Review of nanobody variants against a Hoylesella DUF4177 protein

The surface covered by the starting nanobody (VHH) was a strand near the N-terminus of the target, a DUF4177 domain-containing protein from Hoylesella, together with a loop from later in the same chain. All structures and effects on binding described here came from computational prediction, and none was tested at the bench.

Target sequence: MQQKVITIAKRFQAVDQYYLNLDSITKDINDKGWIIKQIISTSFEHQPFGQEARYPVLAVTLLIEHP

Starting nanobody: DVQLVESGGGLVQAGGSLRLSCAASGFTFSNVNMYWGRQAPGKGREWVSGINSSGSKTAYASSVKGRFTISRDNAKNTLYLQMNNLKPEDTALYYCVKQDTDDDDDDDDGIYYFYWGQGTQVTVSS

A model of the two together, with the target as the first chain:
């Protein structure tokens, strides 16, 4: 059993609806043999990584586990 | 196997300095953007600083700009964070963060994956 913490960040563009599709992300994680154990945090901000962004970034931090 | 091992944390008085290191292995360090993140007690994880693969571009959260300096030594596979003029609000678990370059797709949808290390504790006393 192995655990990792990852962040998945979506940078939006002008025409986007501001959401993150967790179903597709979960499928990608599961296809690689990992299971999402916990959502640790979420954030929504215009200046990710100290850079100004015209549109916000949605970030989800996950605890994942390889059984 | 990707490994990120942080060190250099500790207890320091306000106004003091610490230098954090992150030893990286299991990937080509010089091809990867690297970051520092932190998590203060009772708060979510936040990005602190970032540096591109060559080290030619750096970025900082507004709360640390002018006090913290990110750097990297690609010959030693090591990421650094020099923290000066430390404040009690800088108290946190500090993490080395790797951007994923082996994603199944390019980042066409604007989705990026980041992997966090185990962290090193920094405690700033007033």
């Amino acid at each position: 059993m192995q655990q990792k913490v990852i962040t998945i960040a979506k940078r939006f563009q002008a025409v986007d609806q501001y959401y993150l599709n967790l179903d597709s992300i979960t499928k990608d994680i599961n296809d690689k043999g990992w299971i999402i154990k916990q959502i640790i945090s979420t954030s929504f901000e215009h200046q990710p990584f100290g850079q100004e962004a015209r549109y916000p970034v949605l970030a989800v931090t996950l605890l994942i586990e390889h059984p | 196997d990707v490994q990120l091992v942080e060190s250099g944390g500790g207890l320091v008085q306000a106004g003091g300095s610490l230098r954090l290191s992150c030893a990286a292995s299991g990937f080509t360090f010089s091809n990867v953007n690297m970051y520092w993140g932190r998590q203060a007690p009772g708060k979510g994880r936040e990005w602190v600083s970032g540096i591109n693969s060559s080290g030619s571009k750096t970025a900082y959260a507004s709360s640390v700009k002018g006090r913290f300096t990110i750097s990297r030594d690609n010959a030693k596979n090591t990421l650094y964070l020099q923290m000066n003029n430390l404040k009690p609000e800088d108290t946190a678990l500090y993490y080395c963060v790797k951007q994923d370059t082996d994603d199944d797709d390019d980042d066409d949808d604007g989705i990026y994956y980041f992997y966090w290390g185990q962290g090193t504790q920094v405690t700033v006393s007033s």

Residues are numbered sequentially along each chain, without an antibody numbering scheme. In the starting model, the binder's CDR3 and the framework residue after it ran alongside the target strand. Binder G110, Y112, F114 and W116 made backbone hydrogen bonds to target R11, A9, T7 and V5, respectively. Between them, binder I111, Y113 and Y115 rested against target K10, I8 and I6. Target F49, in the loop, met binder Y35, W47 and F114. Every change was made in the binder, and each variant was compared with the baseline, the best design up to that point.

1. Applied to the starting design, Y35D/G110S/F114H/Y115F was predicted to disfavor binding strongly. The variant could not be placed reliably on the target, so its contacts were unknown. Binder Y35 in CDR1 and F114 in CDR3 had both lain against target F49, and making them more polar may have deprived that ring of a suitable partner. The changes at 110 and 115 also fell along the paired strand and could have contributed. The baseline was unchanged.

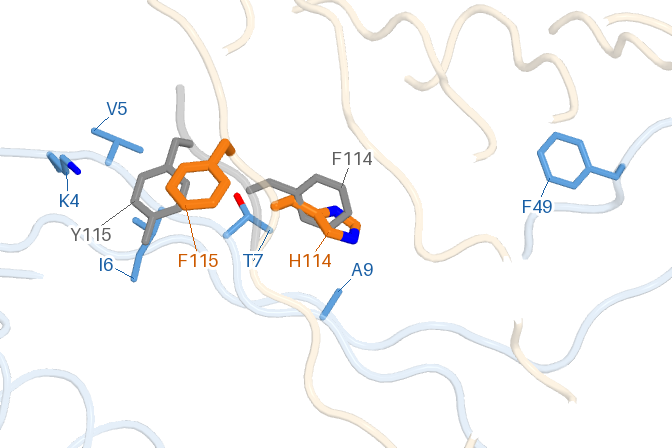
F114H and Y115F near target I6, T7 and F49, with old side chains in gray, new ones in orange and target residues in blue. Only one of the repeated predictions is pictured each time, with dashes for its possible hydrogen bonds; only those that persist from model to model count as bonds in the text.

2. Binding with S30G/N31K/V32A/Y113L was predicted to hold about level. The CDR1 positions made no consistent contact with the target before or after. In CDR3, Y113 had rested on target I8, whereas leucine only grazed T7 and I8. A smaller hydrophobic side chain therefore seemed tolerable there, at least alongside these CDR1 changes. The variant was not carried forward.

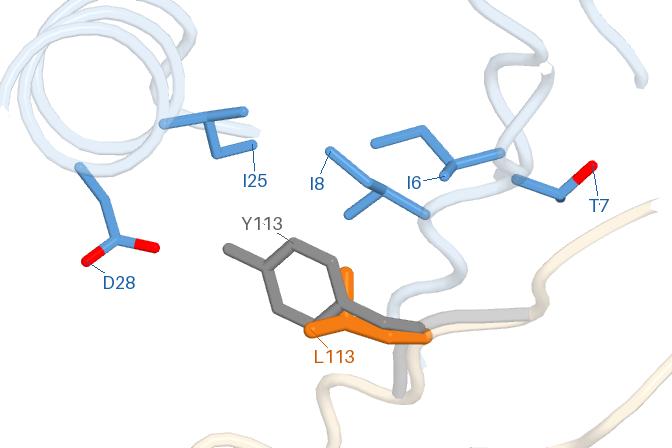
Y113L beside target T7, I8, I25 and D28.

3. The G110S/I111S/Y112F/Y113F variant's predicted grip on the target was much looser than before. No dependable complex emerged. The original residues had formed a continuous run of CDR3 facing target I8 through R11. Serine at 111 removed most of the hydrocarbon that had lain against target K10, a plausible cost, although no single change could be blamed. The starting design remained the baseline.

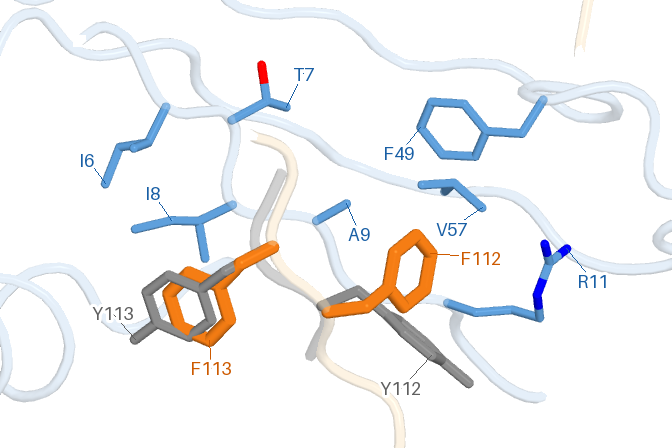
Y112F and Y113F near target T7, I8, A9 and R11.

4. V32S/D108G/D109N/G110P was predicted to favor binding strongly. In CDR3, D109 had made a hydrogen bond to target K10 involving the backbone, while N109 lay against K10 and F12. P110 retained the backbone bond to target R11, and the unchanged binder D107 gained a hydrogen bond to target Y19. Positions 32 and 108 stayed out of regular contact. Proline restricts the backbone and glycine permits tight turns, so together they may have shaped the loop to present D107, though their roles were not separated. This variant became the baseline.

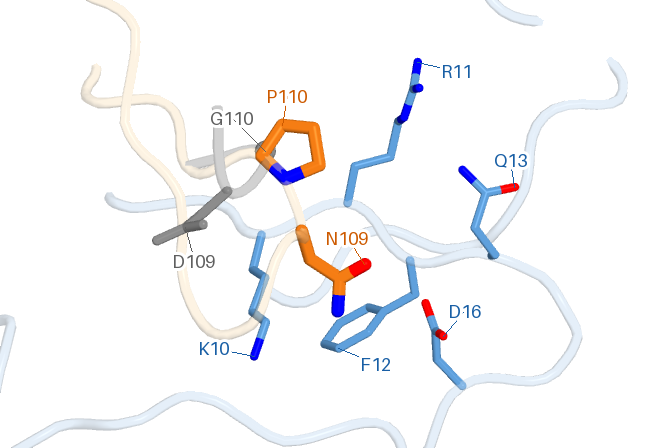
D109N and G110P beside target K10, R11, F12 and Q13.

5. Binding with P110W/Y113F was predicted to worsen. W110 kept the backbone bond to target R11 and reached Q13, binder N109 gained a hydrogen bond to the Q13 backbone, and F113 still covered target I8. However, binder D107 lost its bond to target Y19. The added contacts apparently did not make up for giving up the proline, the tyrosine hydroxyl or both. Neither change was kept.

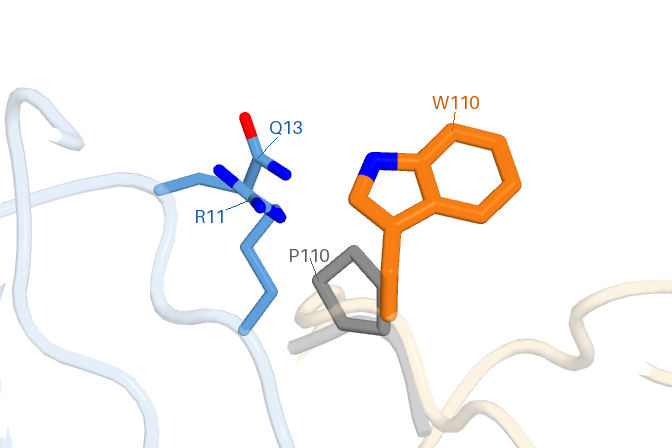
P110W next to target R11 and Q13.

6. The K57N/I111F variant's modelled grip was far weaker than the baseline's. Position 57 in CDR2 had no persistent contact in either form. I111 had rested on target K10, and phenylalanine extended that contact to I8, L20 and I25, but neighboring binder P110 lost its backbone bond to target R11. The larger ring may have reached this hydrophobic patch at the expense of the strand pairing. The baseline stood.

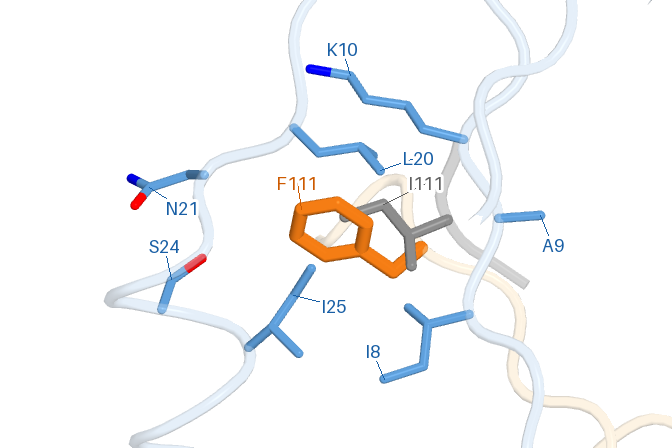
I111F among target I8, K10, L20 and I25.

7. Applied to the baseline, I51L/D107L/I111T/Y112R was predicted to disfavor binding. L107 lost the aspartate's hydrogen bond to target Y19, T111 only brushed K10 and its surroundings, and the backbone bond from binder P110 to target R11 disappeared. R112 kept the backbone bond to target A9, although it put a positive charge near R11. Position 51 in CDR2 remained outside the interface. Any of the CDR3 changes could have been responsible, and the variant was set aside.

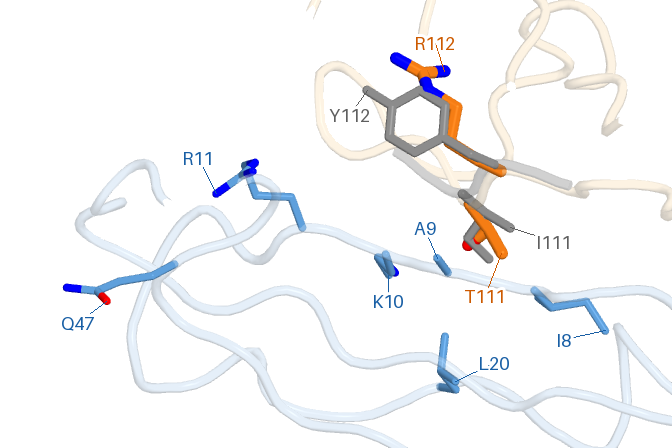
I111T and Y112R beside target A9, K10, R11 and L20.

8. Binding with Y35R was predicted to improve. Both tyrosine and arginine at this CDR1 position lay against target F49. Arginine's flat, charged end can interact favorably with an aromatic ring, which might account for the preference. Binder N109 also gained a hydrogen bond to the backbone of target Q13, and P110 came to rest against that residue, but the contacts did not show how a change at 35 produced this. Y35R was carried into the baseline.

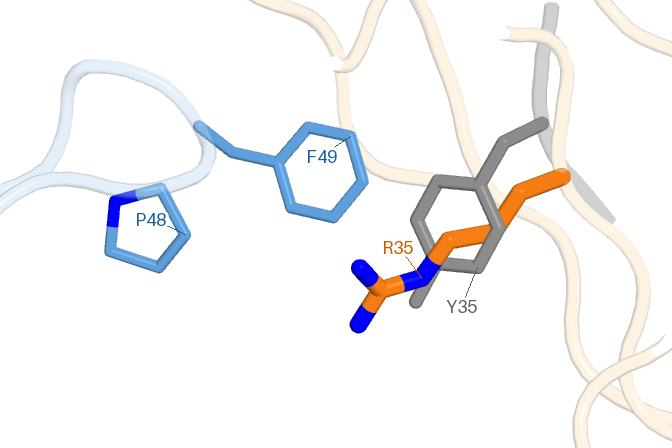
Y35R next to target P48 and F49.

9. The R35S/I111L/Y113Q/F114G variant's computed hold on the target was much looser than before. Its position on the target was too uncertain for contacts to be read. Serine shortened the side chain that had met target F49, glutamine put a polar group where tyrosine had covered I8, and glycine removed the ring that lay over T7 and A9. These combined losses were a likely cause, and they left the effect of the conservative I111L unknown. The baseline was retained.

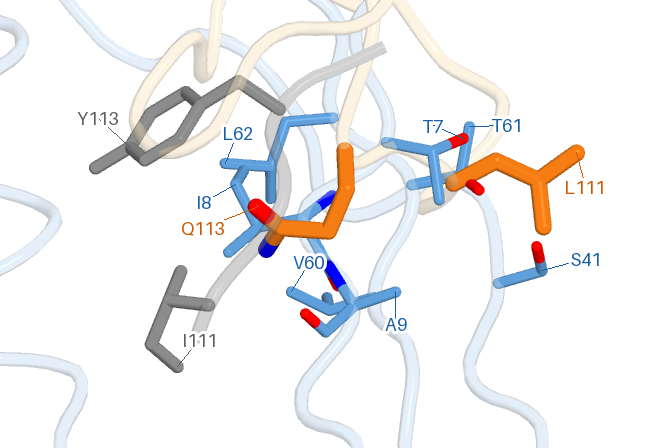
Y113Q and I111L, with the variant laid onto the earlier design's pose, near target T7, I8 and A9.

10. D106V/Y112L was predicted to be roughly neutral for binding. D106 in CDR3 had touched target Y19 and hydrogen-bonded to Y19 and N21, and valine kept none of this. L112 preserved the backbone bond to target A9, which needs no particular side chain. The contacts did not explain why the loss at 106 cost so little; either those bonds were dispensable or leucine compensated. The changes were not adopted.

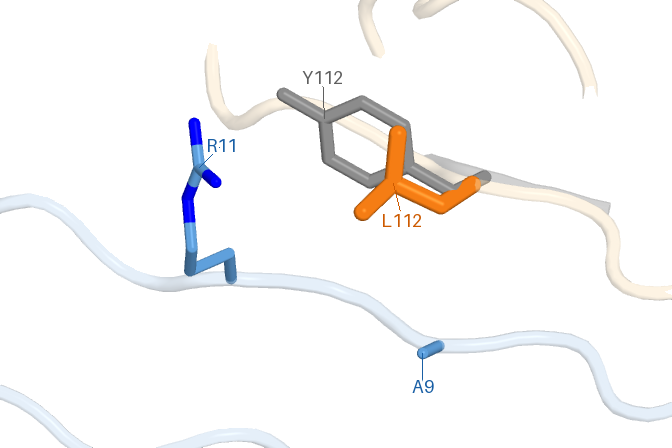
Y112L beside target A9 and R11.

11. Binding with R35Q was predicted to weaken. Glutamine still touched target F49, so contact alone did not distinguish the two residues. Because glutamine is shorter and uncharged, the result suggested that arginine's reach or positive charge mattered. R35 stayed in the baseline.

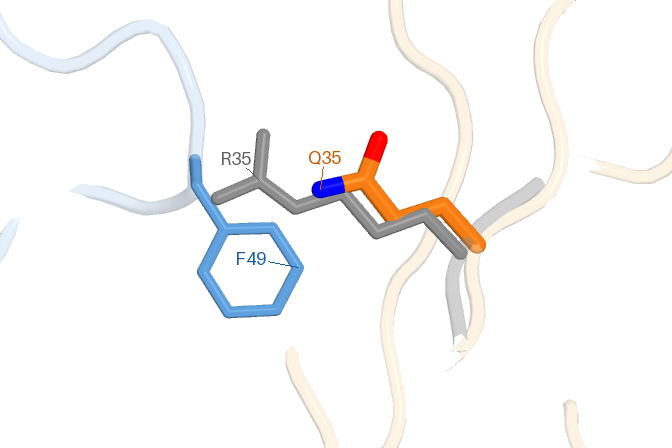
R35Q next to target F49.

12. The D107I/Y113W variant's predicted grip was far looser than the baseline's. The model gave no trustworthy arrangement of the two proteins. Binder D107 had formed a salt bridge with target K10 and rested against Y19, although it also sat near the like charge of D16. Isoleucine could not supply that bridge, and tryptophan may have been too bulky over target I8. The two effects could not be separated, and the baseline stayed as it was.

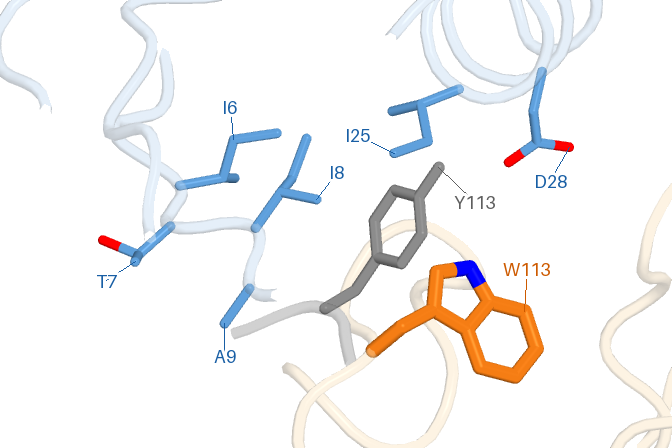
Y113W near target I8, I25 and D28.

13. Applied alone, I111S was predicted to disfavor binding. Isoleucine had lain firmly against target K10, whereas serine made only glancing contact with A9 and K10. Binder P110 also lost its contact with target Q13. The long hydrocarbon stem of lysine offers a nonpolar surface, and serine was probably too small and polar to cover it. The change was dropped.

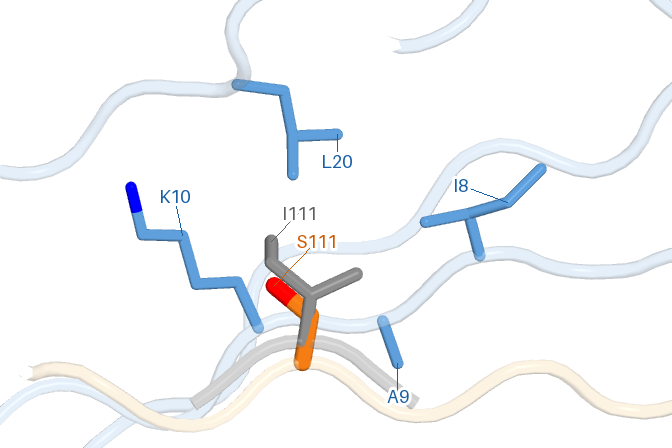
I111S beside target A9, K10 and L20.

14. Binding with Y113N was predicted to worsen. The tyrosine's contact with target I8 gave way to a light touch on T7 and I8. Leucine had made similarly light contact in variant 2 without an overall penalty, so asparagine's polarity beside I8 may have mattered as much as its size, although the backgrounds differed. Y113 was retained.

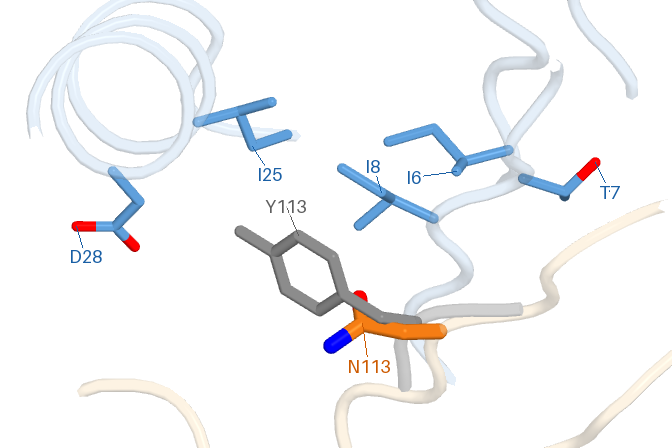
Y113N beside target T7, I8 and D28.

15. The I111L/Y112F variant's predicted grip on the target was tighter than before. L111 covered target K10 as isoleucine had. F112 kept the backbone bond to target A9 and added contact with R11, while binder D106 settled against target N21. A ring lying along the arginine and a better aliphatic fit at 111 were both possible reasons. Each change had appeared in a poorly performing combination, in variants 9 and 3 respectively, which showed how little such combinations say about their parts. Both entered the baseline.

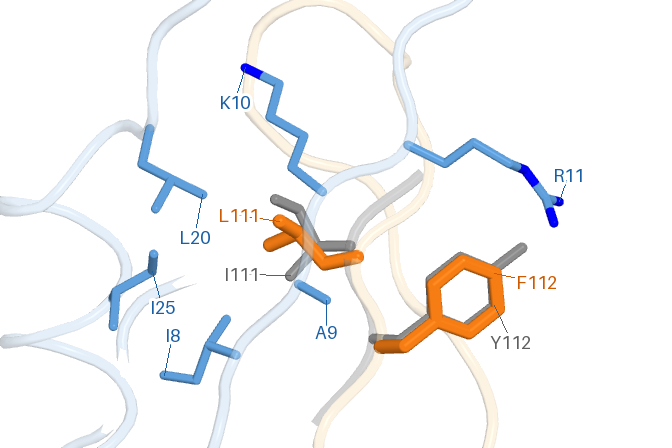
I111L and Y112F beside target A9, K10 and R11.

16. Y113M/F114I was predicted to disfavor binding strongly. In this baseline, Y113 both covered target I8 and hydrogen-bonded to D28 on the helix; methionine kept only the I8 contact. I114 preserved the backbone bond and side-chain contact with target T7 and also touched F49. Elsewhere, binder W47 gained contact with target G50, while binder A59 left F49 and binder D106 no longer rested on N21. The missing hydroxyl, a shifted fit at the F49 loop or both may have been the cause. The baseline was kept.

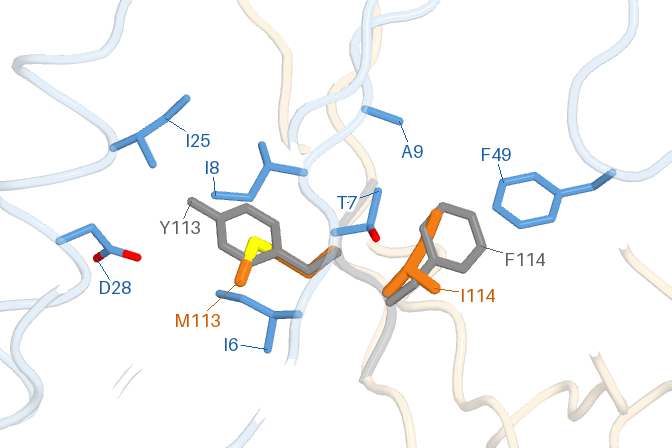
Y113M and F114I near target T7, I8, D28 and F49.

17. Binding with D107F was predicted to worsen sharply. Phenylalanine still lay against target Y19 but lost both the hydrogen bond to it and the salt bridge to K10. Binder D105 also lost its bond to the backbone of target N21, and D106 lost its bond to Y19 and its close fit against N21. This single change suggested that D107 anchored the acidic stretch of CDR3, in keeping with the poorer results of the variants carrying leucine or isoleucine there. D107 was retained.

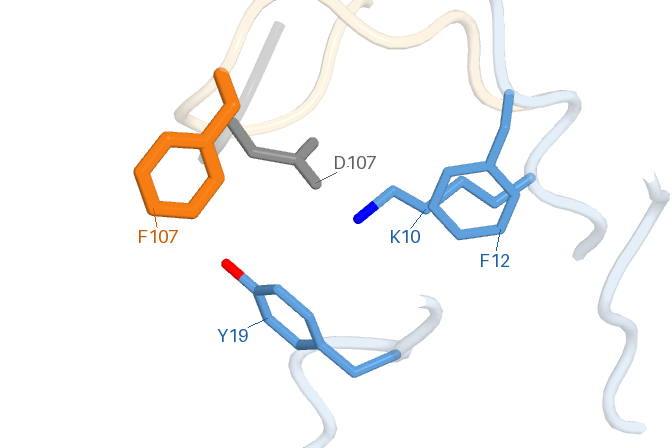
D107F among target K10, F12 and Y19.

18. The R35Y variant's modelled grip was looser than the baseline's. Restoring the original tyrosine preserved contact with target F49, so the contacts again left the difference unexplained. The result agreed with variant 8 and showed that the preference for arginine persisted after the changes at 111 and 112. R35 stayed.

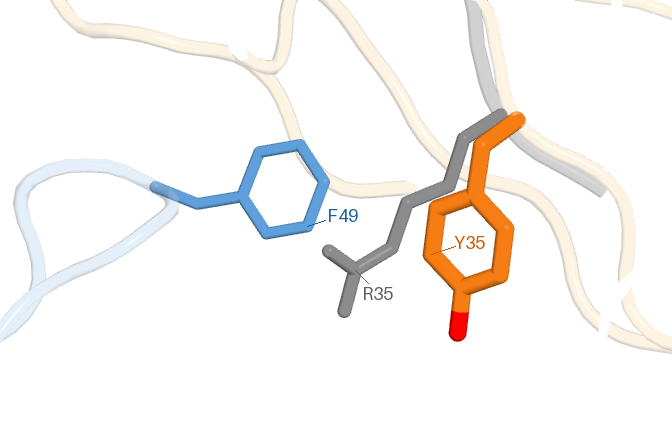
R35Y next to target F49.

The best design was variant 15, which carried V32S/Y35R/D108G/D109N/G110P/I111L/Y112F relative to the start. It was predicted to bind far better than the starting nanobody, and its interface was modelled with confidence.

Final nanobody: DVQLVESGGGLVQAGGSLRLSCAASGFTFSNSNMRWGRQAPGKGREWVSGINSSGSKTAYASSVKGRFTISRDNAKNTLYLQMNNLKPEDTALYYCVKQDTDDDDDDGNPLFYFYWGQGTQVTVSS

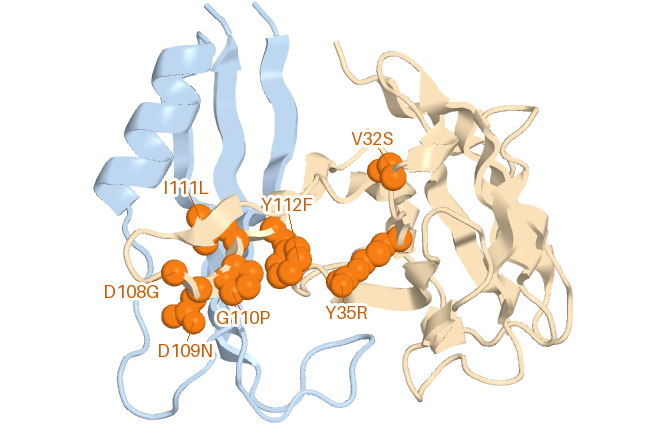
The whole final complex, with the target in pale blue, the binder in pale orange and the side chains that differ from the start as orange spheres.

Against this target, the predictions favored a binder that pairs with the strand from V5 to R11 through the backbones of its residues 110, 112, 114 and 116. Along that strand, they favored a medium aliphatic side chain at 111 against target K10, phenylalanine at 112 against R11, and tyrosine at 113 to cover I8 and reach D28. Binder F114, Y115 and W116 completed the cover over target T7, I6 and V5, though none was varied alone. Leucine appeared tolerable at 112 and 113.

Beyond the strand, the clearest predicted preferences were aspartate at 107, linking target K10 and Y19, and arginine at 35, preferred to tyrosine or glutamine against target F49. The G108/N109/P110 segment was favored as part of a group, while D106 seemed replaceable. The predictions argued against hydrophobic residues at 107 and small polar residues at 111 or 113. With less certainty, since these changes came in combinations, they also argued against bulky rings at 110 or 111 and against replacing F114. Extra contact did not pay when it came with the loss of the backbone pairing or the D107 anchor.